The target is the archaeal Ribonuclease P protein component 4: MRRRKDNHKARDLALQRMERLFMLAAAVHSAHPERSDRYVQIARRISTRTRVRMPRLLKRLFCKHCGSYLSASVSRVRLRDGVLTTTCLSCGEQTRRPYARPKATERFDQDRTGS

The starting binder is a nanobody: EVQLVESGGGVVQPGRSLRLSCAASGFGFSSYIISWVRQAPGKGLEWIGDILWEGDTFYNPSLKSLVTISRDDSTNTLYLQMNSLRAEDTAIYYCAKDSDGFPPGLELWGKGTLVTVSS

The site is helical and rich in arginine. Target Arg17, Arg20, Arg35, Arg38, Arg45 and Arg49 lie among less polar residues, including Leu21, Met23, Leu24, Tyr39, Ile42 and Ile46. The nanobody meets them mainly through its CDR2 and CDR3 loops, and its residues are numbered sequentially rather than by an antibody scheme. Every structure here, and every gain, loss or tie, is computed rather than measured. Each mutant is compared with the parent sequence, the best design so far.

## G28T and E107D

Neither Gly28 in CDR1 nor Glu107 in CDR3 makes steady contact with the target. Can you say whether the binder attaches better after G28T and E107D?

Yes, it is predicted to attach far better, and this mutant becomes the parent sequence. Neither new residue holds a contact, but the interface shifts. Binder Trp53, Glu54 and Asp56 gain contacts with target Ile46, Arg49 and Ile42 respectively, while binder Asp50, Glu54 and Ser99 lose polar contacts. The effect seems indirect, and neither mutation can be credited alone.

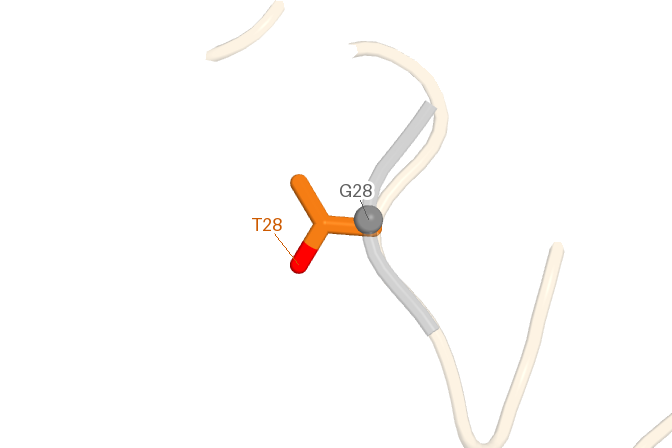
G28T, with the old binder laid onto the new pose, has the old side chain gray and the new orange; target residues, blue in close-ups, are too distant to appear. Dashes in these pictures mark polar contacts in a single prediction; a bond that most other predictions lack is treated as absent in the text.

## D56S

Asp56 in CDR2 rests against target Ile42 and forms a salt bridge with Arg45. Pick the word for binding after D56S: stronger or weaker?

Far weaker, by prediction, and no reliable pose emerges. Serine is shorter and neutral, so it probably cannot replace the carboxylate beside that arginine.

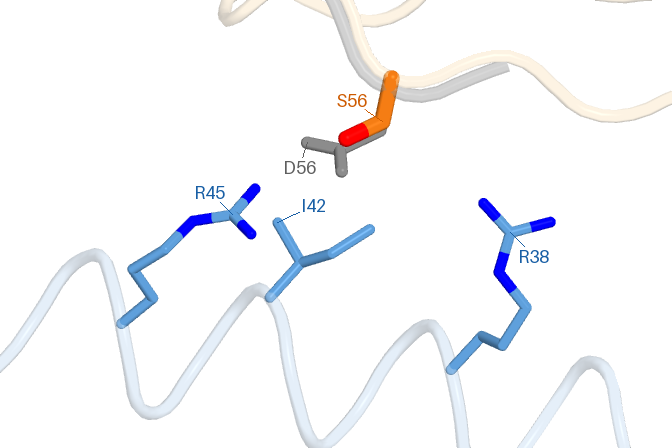
D56S is laid onto the parent's pose beside target Arg38, Ile42 and Arg45.

## L52Y

Leu52 in CDR2 only grazes target Leu21 and Ile42. What happens to binding with L52Y?

Predicted binding deteriorates sharply, and the binder cannot be placed with confidence. A space that accepts leucine may be too tight for tyrosine's ring and hydroxyl.

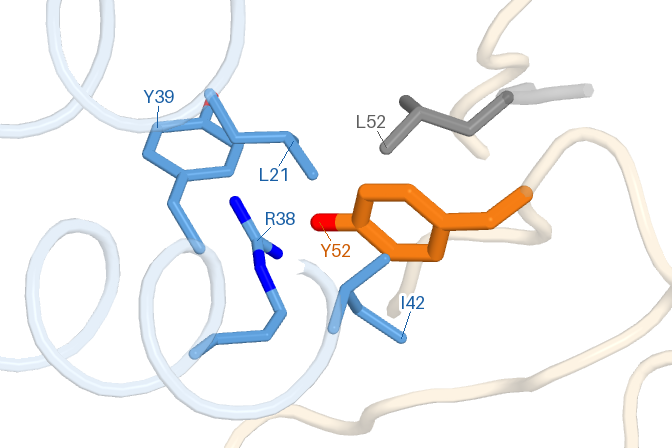
L52Y appears with target Leu21, Arg38, Tyr39 and Ile42.

## F58L

Phe58 in CDR2 lies against target Arg38, Tyr39 and Ile42. Does the binder attach better after F58L?

Yes, modelled binding improves, and F58L joins the parent sequence. Leucine keeps the contacts with target Arg38 and Tyr39. Binder Asp50 gains a salt bridge to target Arg35 and a hydrogen bond to Tyr39, while binder Leu52 settles against target Leu21. Removing the ring may let these neighbours approach more closely.

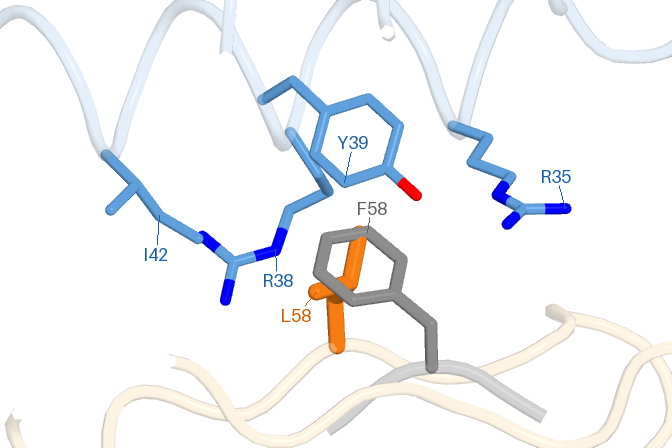
F58L is shown with target Arg35, Arg38, Tyr39 and Ile42.

## S99R and G101S

In CDR3, Ser99 and the backbone of Gly101 both hydrogen-bond to target Arg20. Is binding stronger or weaker with S99R and G101S?

Neither; it is predicted to be about equal, so the parent sequence stays. Arg99 merely brushes target Arg20, and binder Pro104 leaves target Leu24. Ser101 keeps the backbone bond, which may help hold the loop in place.

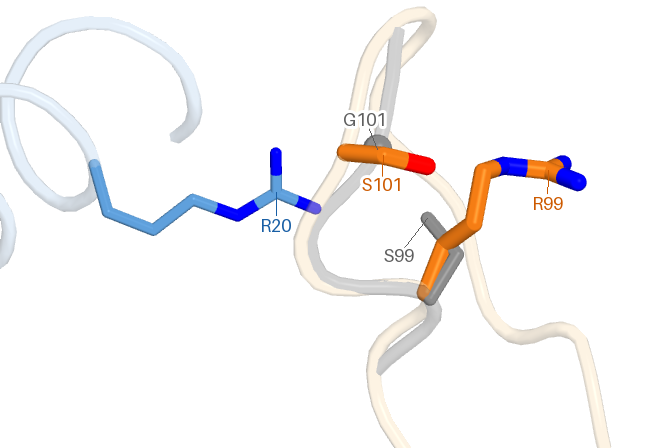
S99R and G101S appear beside target Arg20.

## L58N and S99F

Binder Leu58 touches target Arg38 and Tyr39, and binder Ser99 bonds to target Arg20. What happens with L58N and S99F?

Binding is expected to deteriorate. Asn58 touches and hydrogen-bonds to target Arg38 but loses Tyr39, while Phe99 reaches target Arg20 through its backbone. Binder Trp53 also loses target Ile46. Reduced packing may be the cost, though either mutation could be responsible.

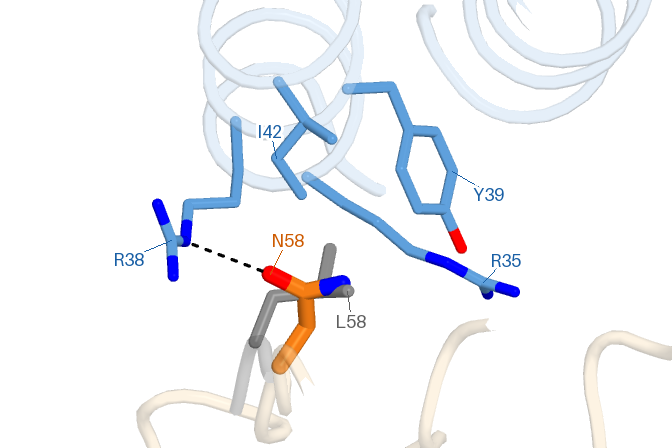
L58N is drawn with target Arg35, Arg38, Tyr39 and Ile42.

## F29L

Phe29 in CDR1 has no lasting contact with the target. Would you expect better attachment after F29L?

The prediction is about as before. Leucine makes no steady contact either, so the interface probably feels little of this hydrophobic swap.

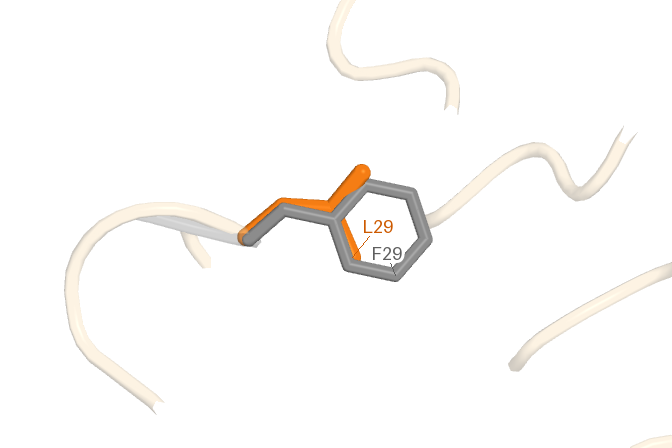
F29L is shown with no target residue near enough to draw.

## D50N

Asp50 in CDR2 pairs with target Arg35 and hydrogen-bonds to Tyr39. Which word fits D50N, stronger or weaker?

Neither, as computed binding is about equal. Asparagine loses the salt bridge but keeps the hydrogen bond. Binder Asp56 gains a salt bridge to target Arg38 and binder Leu58 meets target Arg35, although binder Trp53 loses target Ile46. The charge here appears dispensable.

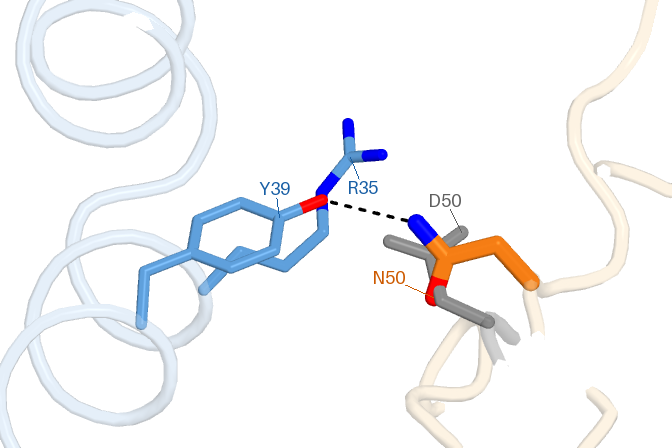
D50N appears with target Arg35 and Tyr39.

## L58S and S99G

Binder Leu58 leans on target Arg38 and Tyr39, while binder Ser99 bonds to target Arg20. What happens when L58S and S99G shrink both?

Predicted binding stays level. Ser58 only skims target Arg38, Tyr39 and Ile42, Gly99 hardly reaches target Arg20, and binder Asp50 loses its salt bridge. These thinner contacts do not explain the tie.

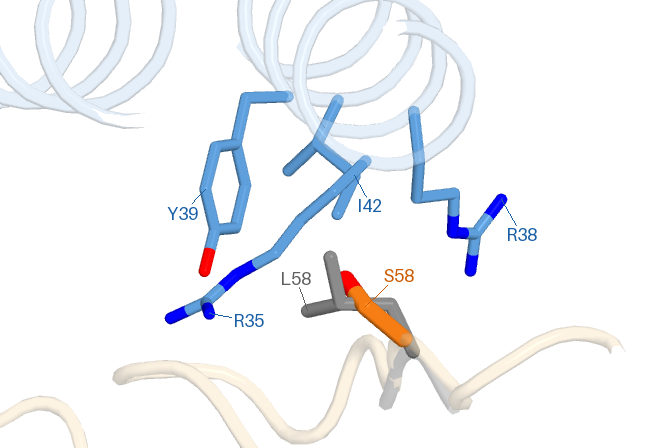
L58S is shown with target Arg35, Arg38, Tyr39 and Ile42.

## G101S

Binder Gly101 bonds to target Arg20 through its backbone. Does G101S alone make the binder attach better?

No, it is modelled to attach about as before. The bond survives, presumably because it needs no particular side chain, and binder Pro61 picks up a contact with target Glu34.

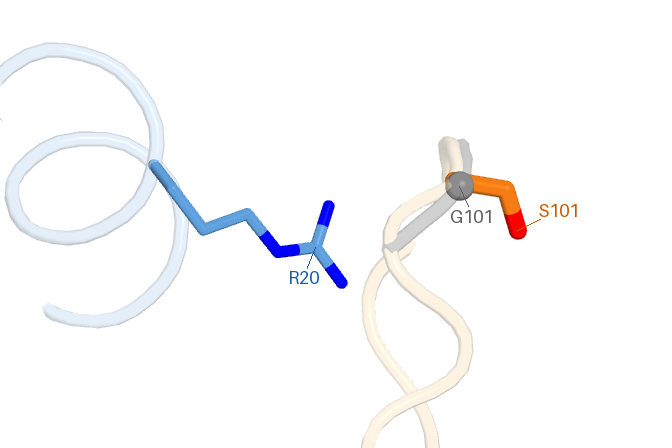
G101S is drawn beside target Arg20.

## E54I and D100P

Glu54 in CDR2 forms salt bridges with target Arg17 and Arg49, while Asp100 in CDR3 grazes target Arg20. Is binding stronger or weaker with E54I and D100P?

Much weaker in the prediction, with no dependable pose. Isoleucine cannot pair with arginines, and proline may distort the loop. Each mutation also removes a negative charge, and their effects cannot be separated.

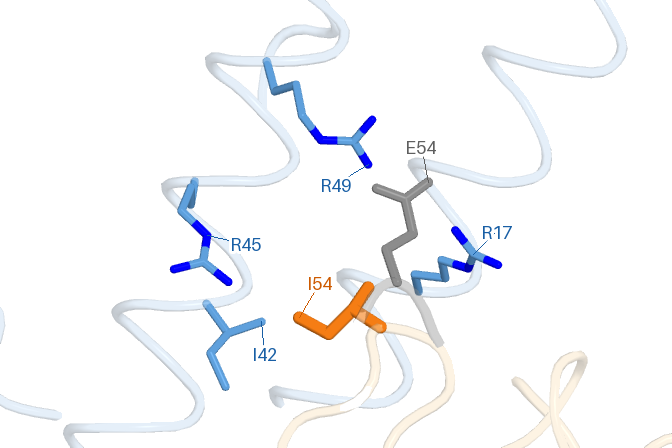
E54I appears with target Arg17, Ile42, Arg45 and Arg49.

## D50Y

Return to binder Asp50, bonded to target Arg35 and Tyr39. What happens to binding with D50Y?

It is predicted to fall steeply, and the pose becomes uncertain. Since neutral asparagine is tolerated, tyrosine's bulk is a likelier cause than the missing charge.

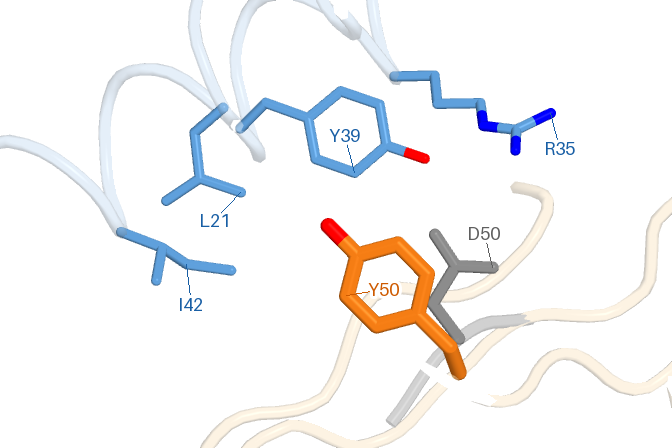
D50Y is laid onto the parent's pose near target Leu21, Arg35, Tyr39 and Ile42.

## D98A

Asp98 in CDR3 forms a salt bridge with target Arg20. Can you say whether D98A improves attachment?

No, the binder is predicted to attach less well. Alanine holds no steady contact, and binder Pro104 loses target Ala27. Binder Ser99 gains a backbone bond to target Arg20, which apparently cannot replace the charge pair.

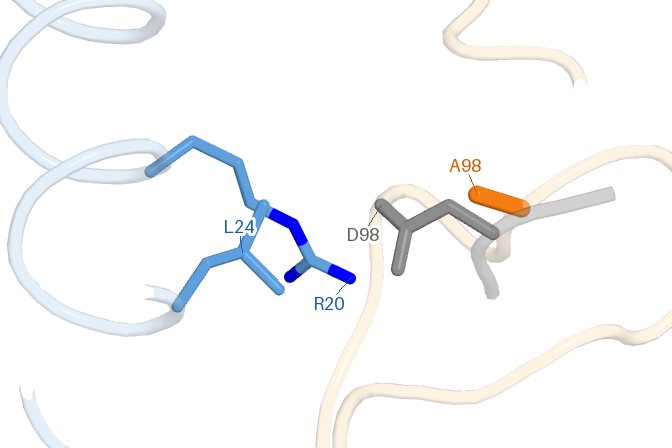
D98A is shown with target Arg20 and Leu24.

## W53P

Trp53 in CDR2 spreads across target Arg17, Arg20, Leu21 and Ile46. Choose for W53P: stronger or weaker?

Far weaker, as computed, with no trustworthy placement. Proline probably cannot cover the surface that the broad indole ring does, and it may also bend the loop.

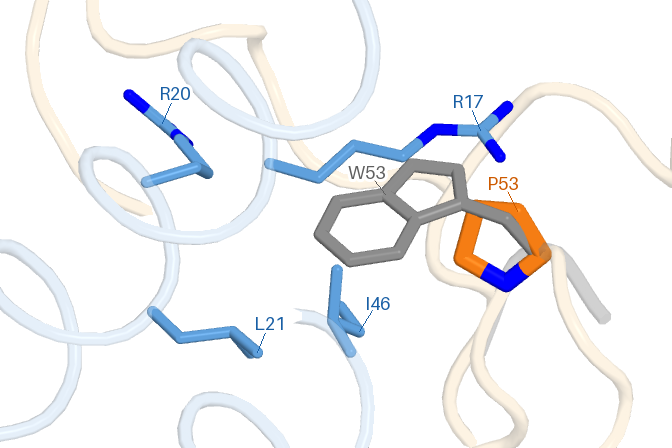
W53P is laid onto the parent's pose among target Arg17, Arg20, Leu21 and Ile46.

## L58M and G101W

Binder Leu58 contacts target Arg38 and Tyr39, and the backbone of binder Gly101 holds target Arg20. What do L58M and G101W do to binding?

Modelled binding deteriorates. Met58 adds a contact with target Arg35 and Trp101 keeps the backbone bond. However, binder Asp50 loses its salt bridge, and binder Leu52 and Pro104 part from target Leu21 and Ala27 respectively. Either new side chain might be displacing the loops.

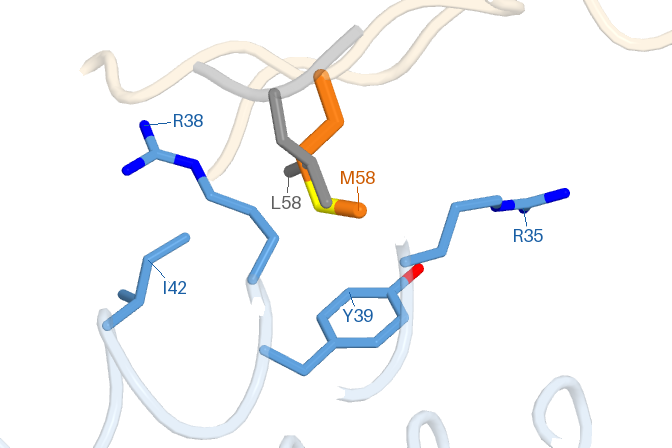
L58M appears with target Arg35, Arg38, Tyr39 and Ile42.

## D100R

Binder Asp100 makes only glancing contact with target Arg20. Does the binder attach better after D100R?

No, it is expected to attach less well. Arg100 touches that residue just as lightly, but binder Trp53, Asp56 and Phe102 lose target Ile46, Ile42 and Met23 respectively. Repulsion from the arginine-rich surface may loosen the wider fit.

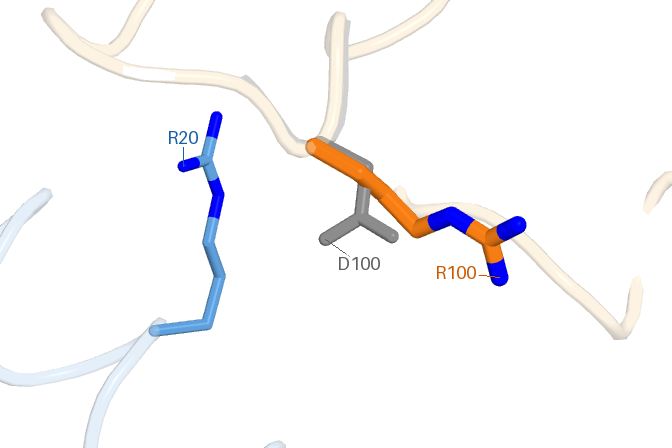
D100R is drawn beside target Arg20.

## L58Y

Binder Leu58 sits against target Arg38 and Tyr39. Is binding stronger or weaker with L58Y?

Far weaker, the prediction says, and no convincing pose is found. Phenylalanine also fares worse than leucine, suggesting that aromatic rings crowd this spot.

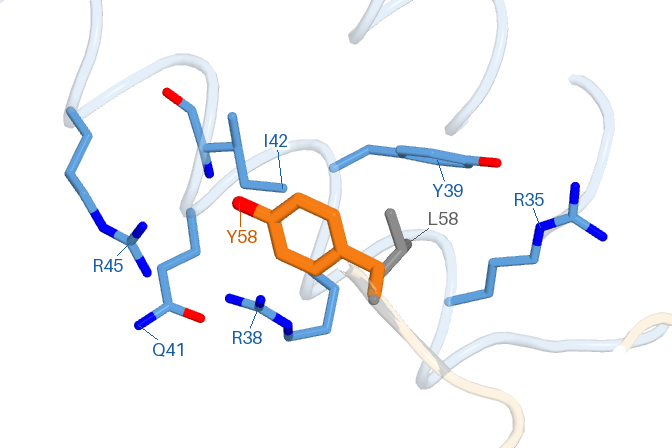
L58Y is laid onto the parent's pose near target residues including Arg35, Arg38, Tyr39 and Ile42.

## L58Q and D98Y

Binder Leu58 meets target Arg38 and Tyr39, and binder Asp98 pairs with target Arg20. What happens with L58Q and D98Y?

Predicted binding deteriorates greatly. Gln58 keeps only target Arg38. Tyr98 lies against target Leu24 and hydrogen-bonds to Arg35, while binder Asp100 gains a backbone bond to target Arg20. The lost salt bridge probably contributes, as D98A suggests, but L58Q may share the blame.

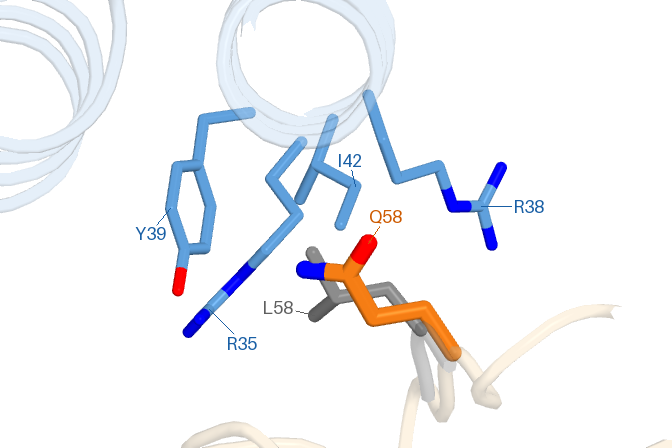
L58Q is shown with target Arg35, Arg38, Tyr39 and Ile42.

## What the target wants

The best design carries G28T, F58L and E107D: EVQLVESGGGVVQPGRSLRLSCAASGFTFSSYIISWVRQAPGKGLEWIGDILWEGDTLYNPSLKSLVTISRDDSTNTLYLQMNSLRAEDTAIYYCAKDSDGFPPGLDLWGKGTLVTVSS

It is predicted to bind far better than the start, with a moderately confident interface.

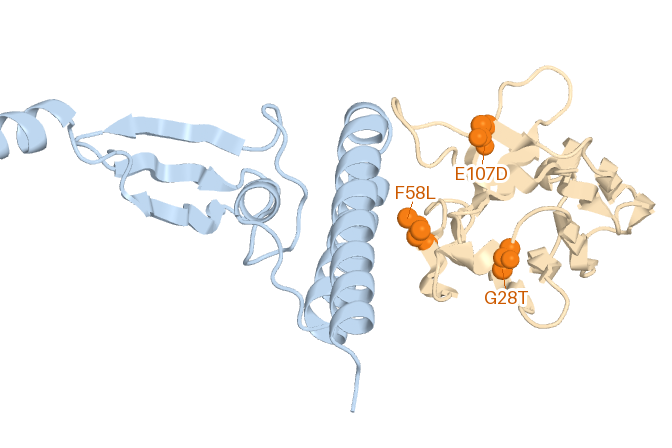
The whole complex shows the target pale blue, the binder pale orange and the side chains of G28T, F58L and E107D as orange spheres.

The predictions favor acidic side chains facing the target's arginines: binder Asp56 at target Arg45, binder Asp98 at target Arg20 and, less certainly, binder Glu54 at target Arg17 and Arg49. They also favor a broad aromatic at binder position 53, leucine at 52 and 58, and a compact polar residue at 50. Binder Phe102 and Pro104 cover the patch around target Met23, though neither is varied. Away from the interface, binder Thr28 and Asp107 are favored as a pair.

On the binder, the predictions argue against tyrosine at 50, 52 or 58, proline at 53, arginine at 100, and giving up the acids at 56 or 98.